# Fitting a nanobody to a MarR-family regulator

A histidine near the end of a helix marked the site, flanked by a short glycine-containing loop and a neighbouring stretch of strand and helix rich in lysine and arginine. The target was a MarR-family DNA-binding transcriptional regulator from Acetobacteraceae, and the binder was a 121-residue nanobody.

Target sequence: MVVHNGRNTRHDSPQSVALSLHAHAEAVAALHLTGLRRQFEAIRDIFGQDPPHRSREGLWVALEVLLAHLRGEQIAQRDLVVRANGLLSAPTLSRVVVALERQGLVTSKLAPGHARLKVLHPTKRALDILTARAEEAFGDFAKIMVSLEERLANKTEQPIEDGHPP

Starting nanobody: QVQLVESGGGLVQAGGSLRLSCAASGFTDDLYHMYWYRQAPGKEREWVAAINIYTDSTRYADSVKGRFTISRDNAKNTVYLQMNSLKPEDTAVYYCNVWIYIDDYTSDNYWGQGTQVTVSA

Modelled complex:
């Protein structure tokens, strides 16, 4: 896809453009911070105070397996290689899966019929740890989206004259 | 202890229908999904459909969407696969599959023996 941008801004005021940019930037930063906090909490819940070197990759694998499970999808170790899209090698993913099995978070079994395909499933421990705060997490993300919507609705379209109508 | 028994396979002409059943026994209430898979001669076993035991939510492989329907009977621990508009490409052994939580740290995977479906041109 080729993206062309115009060199001219339209007739939006610089103040209106800046308000919109800042509102989006704030929401994006809040989403990132909320996500990072949730990741740190999950890693601590799974691995304790001294998480291993590949703990973020471990969390990513655990979440992929959990999400497939909740959706009723099959997921194999080679699907993780594809989803990693070159960011993690197959040997690294294999080691991460082994570590997750040792931590009691994932079980793998060879699929019958061809014996080279590892199918992955979460354990009950993984399900319990990773979903324990699901409603709170939804609430945190929802607040960020509502705040963005309120910020954008209030930009320049409502000049408020000291309003206390009653 | 855990037993899965498939039935309902057979020979059918293209365009026809079959209903497969999977009766499950020997489980606690620790199962979460029931699955159908199939394996054609010379091919890898492939996922066909899934049903979530708690929500009745269903999912299908693209090759069977609109033709196959998975359902279950809570009273009998039985899952069904209604197969309509069958094609020769649907010829396979069909397997029922579950994952069970063995304990907090381990899940395990169980398969039935399979039921043959043959679709003639």
């Amino acid at each position: 896809m080729v993206v062309h941008n115009g060199r001219n801004t339209r007739h939006d005021s610089p103040q209106s453009v800046a308000l919109s940019l800042h509102a989006h930037a704030e929401a994006v930063a809040a989403l990132h911070l909320t996500g990072l906090r949730r990741q740190f909490e999950a890693i601590r819940d799974i691995f304790g105070q001294d998480p291993p070197h590949r703990s973020r990759e471990g969390l990513w694998v655990a979440l992929e397996v959990l999400l497939a499970h909740l959706r009723g999808e099959q997921i194999a170790q080679r699907d993780l290689v594809v989803r990693a899209n070159g960011l993690l090698s197959a040997p690294t993913l294999s080691r991460v899966v082994v570590a997750l099995e040792r931590q009691g978070l994932v079980t793998s079994k060879l699929a019958p019929g061809h014996a080279r395909l590892k199918v992955l499933h979460p354990t009950k421990r993984a399900l319990d740890i990773l979903t324990a705060r699901a409603e709170e997490a939804f609430g945190d993300f929802a607040k960020i989206m509502v705040s963005l919507e309120e910020r954008l609705a209030n930009k320049t379209e409502q000049p408020i004259e000291d309003g206390h109508p009653p | 202890q855990v037993q899965l028994v498939e039935s309902g396979g057979g020979l059918v002409q293209a365009g026809g229908s079959l209903r497969l059943s999977c009766a499950a026994s020997g489980f606690t209430d620790d199962l979460y999904h029931m699955y159908w898979y199939r394996q054609a001669p010379g091919k890898e076993r492939e996922w066909v459909a899934a049903i979530n035991i708690y929500t009745d939510s269903t999912r299908y492989a693209d090759s069977v969407k609109g033709r196959f329907t998975i359902s279950r009977d809570n009273a009998k621990n039985t899952v069904y696969l209604q197969m309509n508009s069958l094609k020769p490409e649907d010829t396979a052994v069909y397997y029922c599959n579950v994952w069970i939580y063995i304990d907090d740290y381990t899940s395990d995977n169980y398969w039935g023996q399979g039921t043959q479906v043959t679709v003639s041109a």

Every structure and binding effect described here came from computation, not experiment. Each step modified the best design so far, called the parent. Numbering is sequential along each chain and follows no antibody scheme.

## 1. H33N

Binder His33, in CDR1, rested against target His69 and Gly72. The predicted effect of H33N on binding was positive, and it was carried forward. Asn33 hydrogen-bonded to the backbone of target His69, suggesting that a compact amide suited this helix end better than a ring.

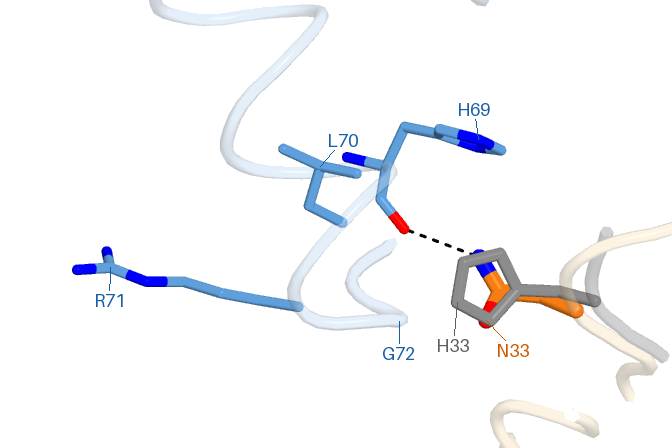
H33N beside target His69, Leu70, Arg71 and Gly72, with the old side chain gray, the new one orange and target residues blue. In every panel, a dashed line is a polar contact in that particular model; the text goes by what most predictions agree on, which may be fewer bonds.

## 2. N109Y

Binder Asn109, in CDR3, only grazed target Lys109. The N109Y substitution enhanced predicted affinity and joined the parent. Tyr109 hydrogen-bonded to target Gln74 and His121 and lay against Lys109, Pro112 and His121. Its ring probably filled space that asparagine could not reach, while its hydroxyl found polar partners. Several other contacts shifted, with binder Asn52 gaining a hydrogen bond to the target His69 backbone.

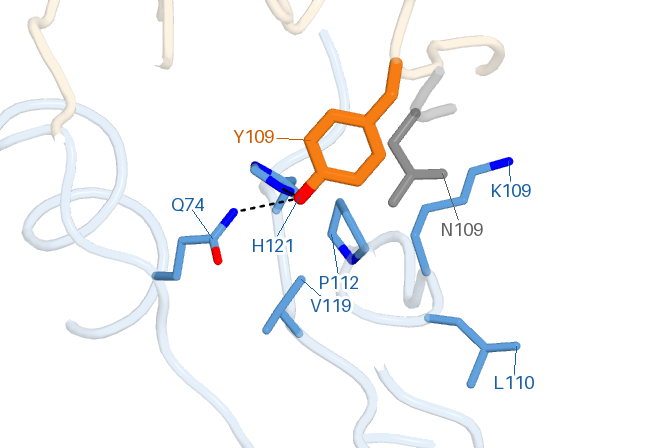
N109Y among target Gln74, Lys109, Pro112 and His121.

## 3. Y101E

Binder Tyr101, in CDR3, hydrogen-bonded to target His69 and the Pro122 backbone, and nestled against both residues as well as Thr123, Lys124 and Leu127. Once Y101E was introduced, the nanobody became a much weaker predicted binder, and the parent stayed. No reliable bound structure emerged. Glutamate probably could not replace the ring's broad packing surface, even with a lysine nearby.

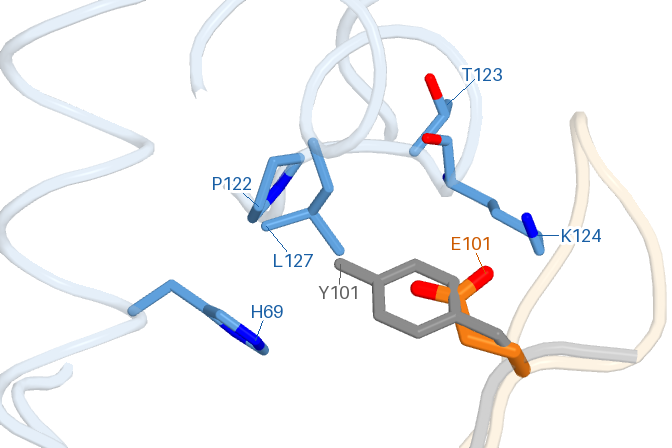
Y101E near target His69, Pro122, Lys124 and Leu127.

## 4. D30N

Binder Asp30, in CDR1, formed a salt bridge with target Lys124. D30N likely made the binder neither tighter nor looser in the model, and it was not adopted here. Asn30 had no lasting target contact. The salt bridge apparently contributed little, as is common for charge pairs exposed to water.

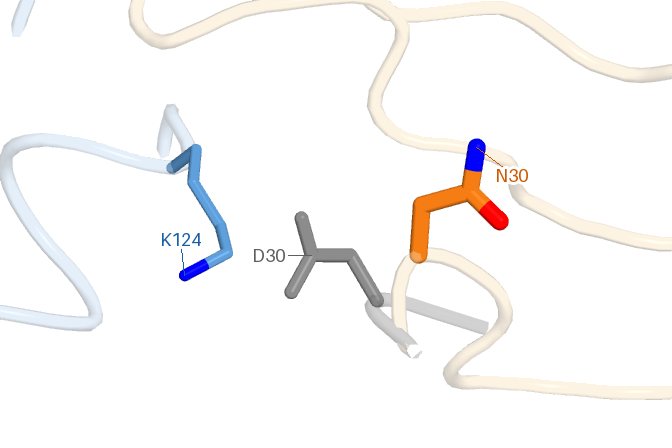
D30N beside target Lys124.

## 5. D56G

Binder Asp56, in CDR2, had no persistent contact with the target. The computed effect of D56G on binding was neutral, leaving the parent unchanged. Gly56 made no stable contact either, so this side chain seemed to lie outside the interface.

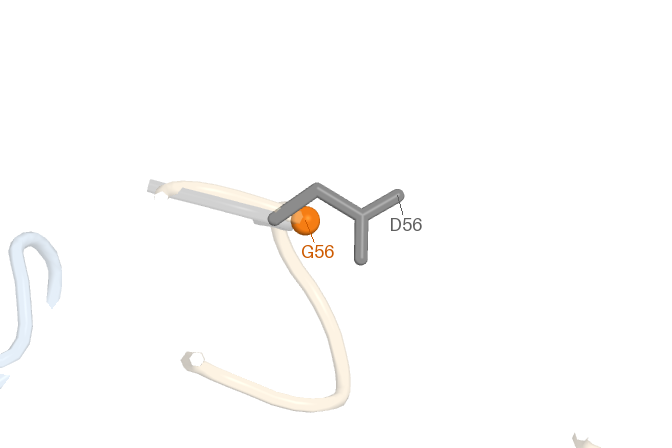
D56G, with no target residue close enough to draw.

## 6. D29E+D30N+S107G

In CDR1, binder Asp29 had no regular target partner, and Asp30 paired with target Lys124. In CDR3, binder Ser107 brushed target Thr107 and Lys109. Together, the substitutions enhanced predicted affinity, and all three were carried forward.

Glu29 and Asn30 made no lasting contacts, Gly107 only skimmed target Lys109, and binder Trp99 regained a contact with target Thr107 lost in step 2. These small changes did not clearly explain the gain. D30N alone had been neutral, and neither other substitution was isolated.

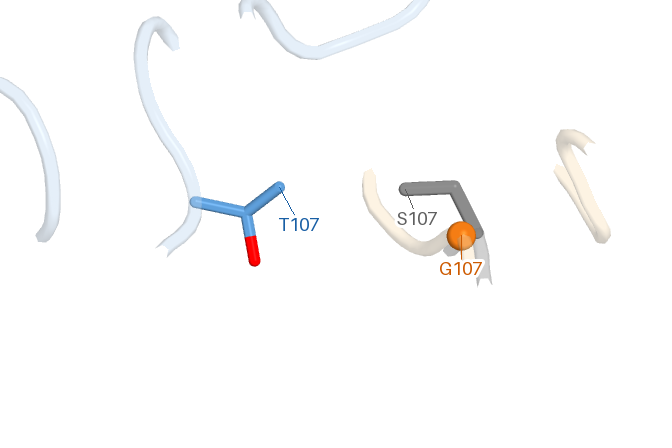
S107G beside target Thr107.

## 7. Y101R

Binder Tyr101 still bridged target His69 and the segment from Pro122 to Leu127. With Y101R introduced, the design was predicted to bind far more weakly and was set aside. Arg101 touched only target Lys124, and binder Asp104 lost its backbone hydrogen bond to target Arg125. Since both charges had now fared badly here, the likeliest cause was loss of the tyrosine's shape and hydrogen bonds.

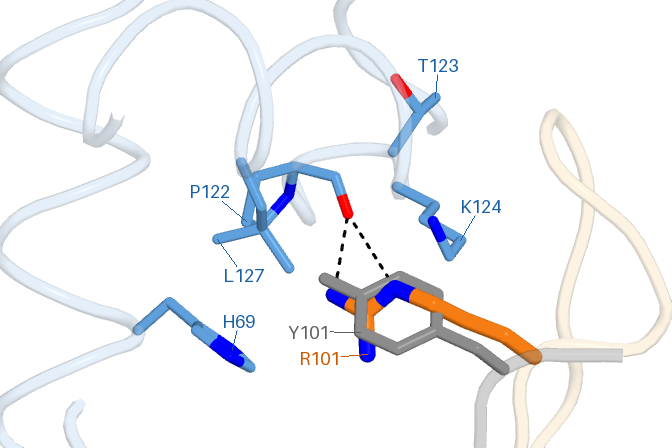
Y101R near target His69, Pro122, Lys124 and Leu127.

## 8. Y101Q+Y105N+D108K

All three positions lay in CDR3. Binder Tyr101 held its place by target His69, Tyr105 leaned on target Gly104 and Arg125, and Asp108 formed a salt bridge with target Lys109. The combination likely made a far looser binder, by prediction, and the parent stood. The complex could not be modelled with confidence. Removing two rings and placing lysine near lysine could each have hurt, but their effects could not be separated.

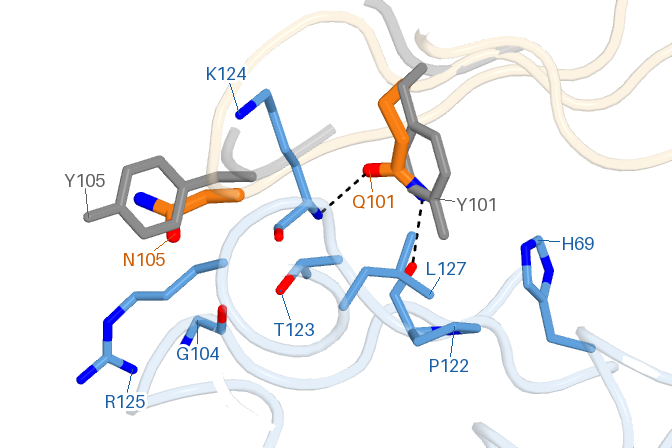
Y101Q+Y105N near target His69, Gly104, Lys124 and Arg125.

## 9. T106S

Binder Thr106, in CDR3, made no consistent target contact. The predicted effect of T106S was neutral, and it was not retained. Ser106 also stayed clear of the target, so the missing methyl group probably mattered little. Binder Trp99 lost contact with target His69 at no evident cost.

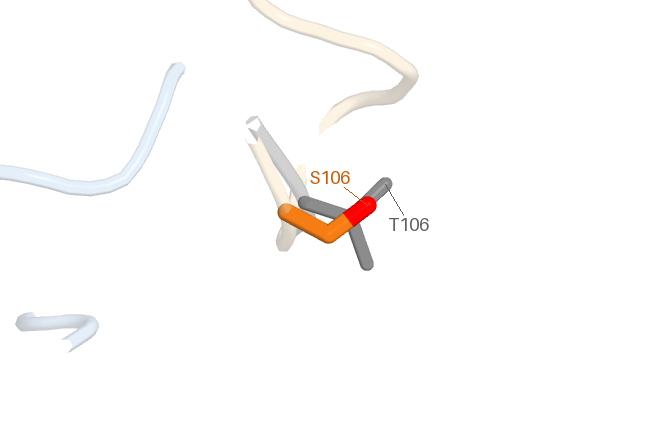
T106S, with no target residue near enough to show.

## 10. T55V+W99P+Y109T

Binder Thr55, in CDR2, touched target Leu70 and hydrogen-bonded to its backbone. Binder Trp99, in CDR3, covered target His69, Thr107, Lys109 and His121, while Tyr109 bonded to target Gln74 and His121. These substitutions sharply reduced predicted affinity and were discarded. No dependable pose was found. The loss of two large rings and the Thr55 hydroxyl, along with proline's backbone constraint, offered several plausible causes.

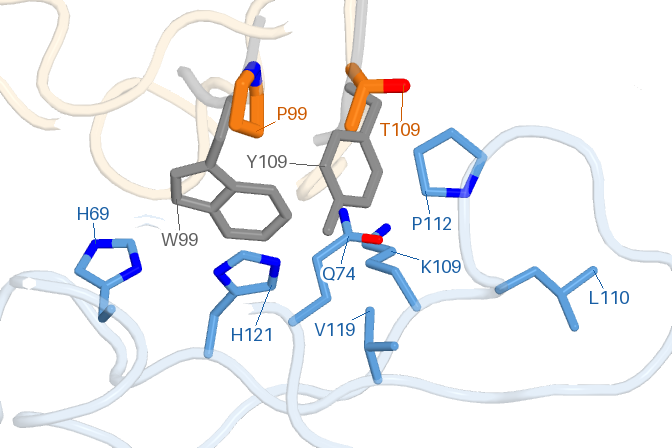
W99P+Y109T laid onto the parent's pose, near target His69, Gln74, Lys109, Pro112 and His121.

## 11. Y109H

Besides its hydrogen bonds, binder Tyr109 contacted target Lys109, Pro112, Val119 and His121. Once Y109H was made, the nanobody became a weaker binder in the model, so tyrosine stayed. The binder's His109 kept only the contact with target Pro112. Like the original asparagine, it was probably too short to reach target Gln74 and His121.

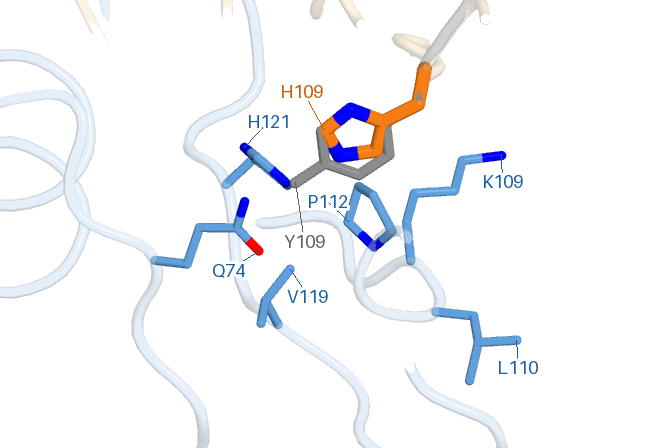
Y109H among target Gln74, Pro112, Val119 and His121.

## 12. N33G

Binder Asn33 by now hydrogen-bonded to both the backbone and side chain of target His69. N33G likely made the binder much looser than the parent, according to the calculation, and was dropped. Gly33 had no stable contact. Binder Asn52 traded its backbone partner from target His69 to Leu70, and Thr55 lost its bond to that leucine. The Asn33 amide thus seemed to help position CDR2 as well.

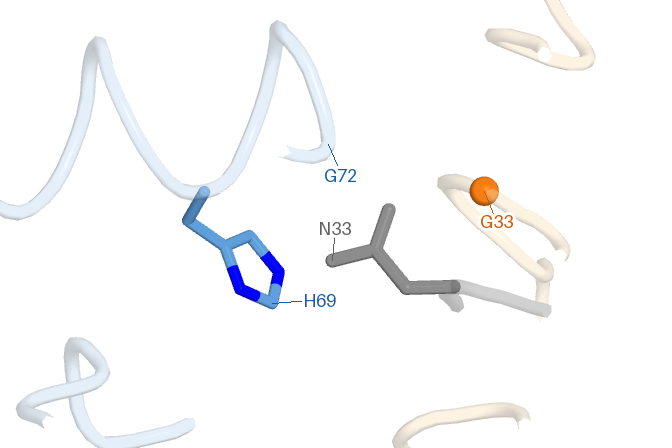
N33G beside target His69 and Gly72.

## 13. N97F

Binder Asn97, at the base of CDR3, sat against target Pro112. The modelled effect of N97F on binding was negative, and the parent was kept. Phe97 touched the same proline and gained no new partner, while binder Tyr109 lost contact with target Val119. The added ring may have crowded that tyrosine.

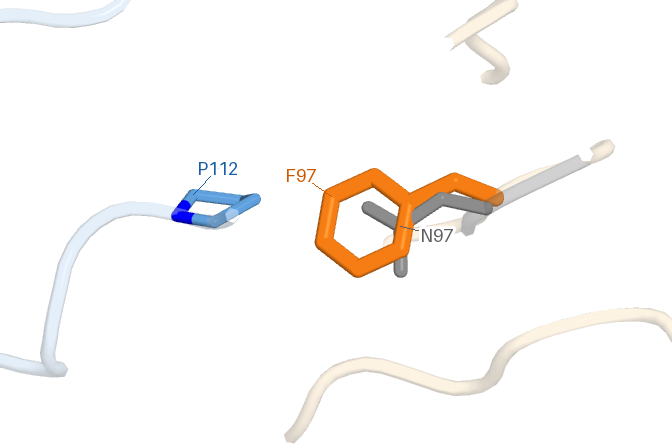
N97F beside target Pro112.

## 14. G107I

Binder Gly107 made only glancing contact with target Lys109. The G107I substitution was neutral for predicted affinity and was not taken up. Ile107 settled against target Thr107, Lys109 and His121, and binder Tyr32 and Tyr35 gained hydrogen bonds. However, Tyr32 lost target Leu127, and binder Trp99 lost target His69 and Thr107. The gains and losses may have cancelled.

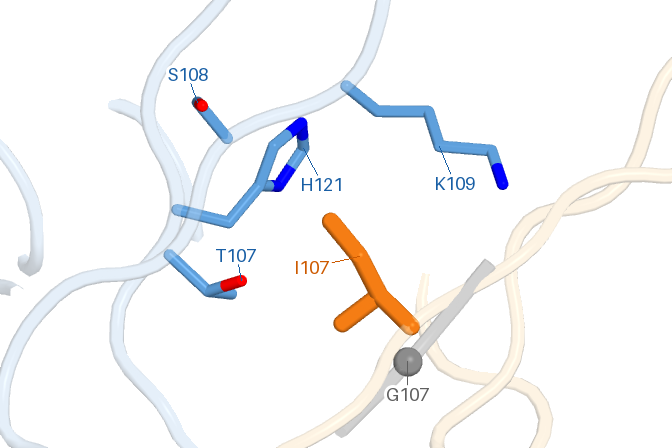
G107I near target Thr107, Lys109 and His121.

## 15. Y32F+W99T+Y109W

Binder Tyr32, in CDR1, lay against target His69, Leu70 and Leu127, while binder Trp99 and Tyr109 shared the surface around target Lys109 and His121. With these substitutions, the design became a far weaker predicted binder and was not kept. It yielded no credible bound arrangement. As in step 10, Trp99 and Tyr109 were replaced together, suggesting that the pair mattered without isolating either residue or the effect of Y32F.

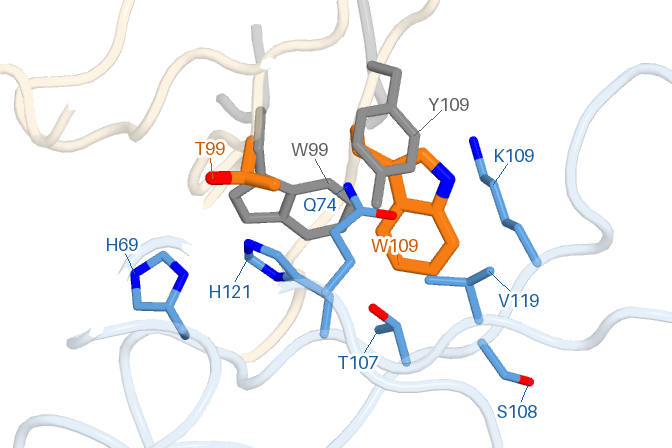
W99T+Y109W near target His69, Gln74, Lys109 and His121.

## 16. N33E

Binder Asn33 again started with its hydrogen bonds to target His69. N33E was predicted to make the binder far looser, and asparagine remained. Glu33 only brushed target residues His69 to Gly72, while binder Ala50 and Asn52 lost their contacts. Glutamate is longer than asparagine and cannot donate a hydrogen bond to a backbone carbonyl. Together with histidine and glycine, it pointed to a preference for a short, neutral donor.

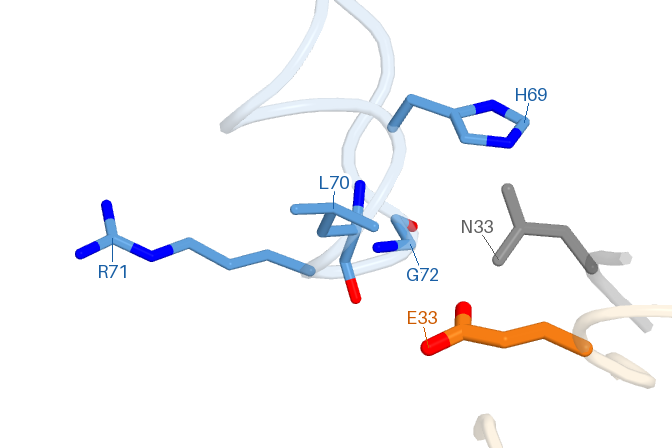
N33E beside target His69, Leu70, Arg71 and Gly72.

## 17. N52D+S57T+D103P

In CDR2, binder Asn52 bonded to the target His69 backbone and touched Leu70, while binder Ser57 met target Arg71. Binder Asp103, in CDR3, grazed target Lys124. The combined effect on predicted binding was strongly negative, and the parent stayed. Asp52 retained only a faint contact with target Leu70, Thr57 and Pro103 had no steady partners, and binder Tyr32 lost target His69 and Leu127. Losing the donor at position 52 was a plausible cause, though it was never tested alone.

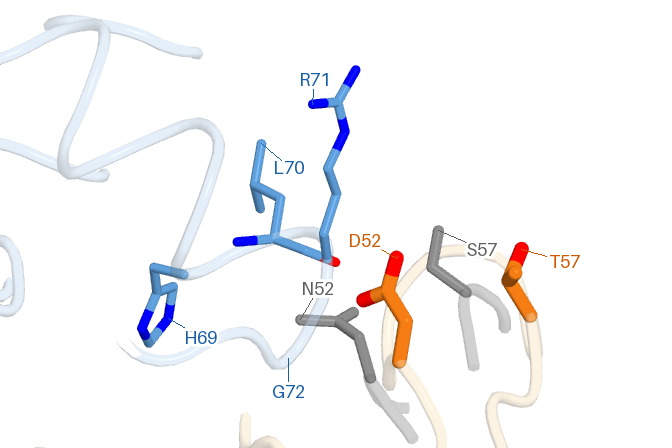
N52D+S57T beside target His69, Leu70, Arg71 and Gly72.

## The resulting design

The best design came from step 6 and carried D29E+D30N+H33N+S107G+N109Y. It was predicted to bind far better than the starting nanobody, with a confidently modelled interface.

Final nanobody: QVQLVESGGGLVQAGGSLRLSCAASGFTENLYNMYWYRQAPGKEREWVAAINIYTDSTRYADSVKGRFTISRDNAKNTVYLQMNSLKPEDTAVYYCNVWIYIDDYTGDYYWGQGTQVTVSA

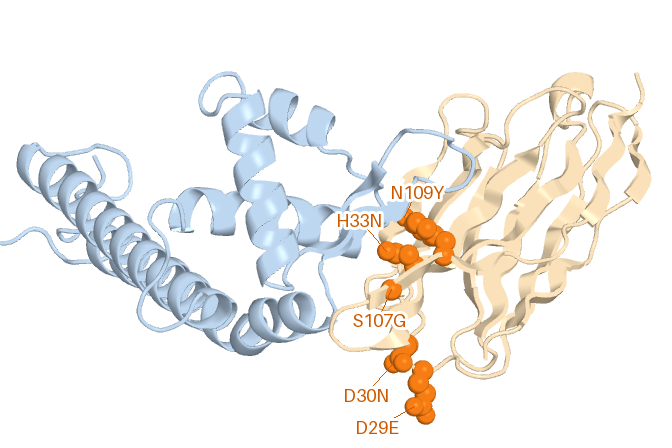
The whole final complex, with the target pale blue, the binder pale orange and side chains that differ from the start as orange spheres.

## What this target wants from a binder

Around target His69 and Leu70, the predictions favored short, neutral hydrogen-bond donors. The clearest case was binder Asn33, with Asn52 and Thr55 supported by their contacts and by combined substitutions only.

The adjoining surface favored aromatic side chains. Binder Tyr101 linked target His69 to the Pro122–Leu127 segment, and Tyr109 reached target Gln74 and His121 while packing on Pro112. Binder Trp99 lay between these patches, and Tyr32, Tyr105 and Asp108 added contacts, although none of these four was tested alone.

The predictions argued against a charged residue at binder position 101, glycine or glutamate at 33, shorter side chains at 109 and a bulky ring at 97. They tolerated the changes tried at binder positions 30, 56, 106 and 107, and favored well-fitted rings and amides over the peripheral salt bridge to target Lys124.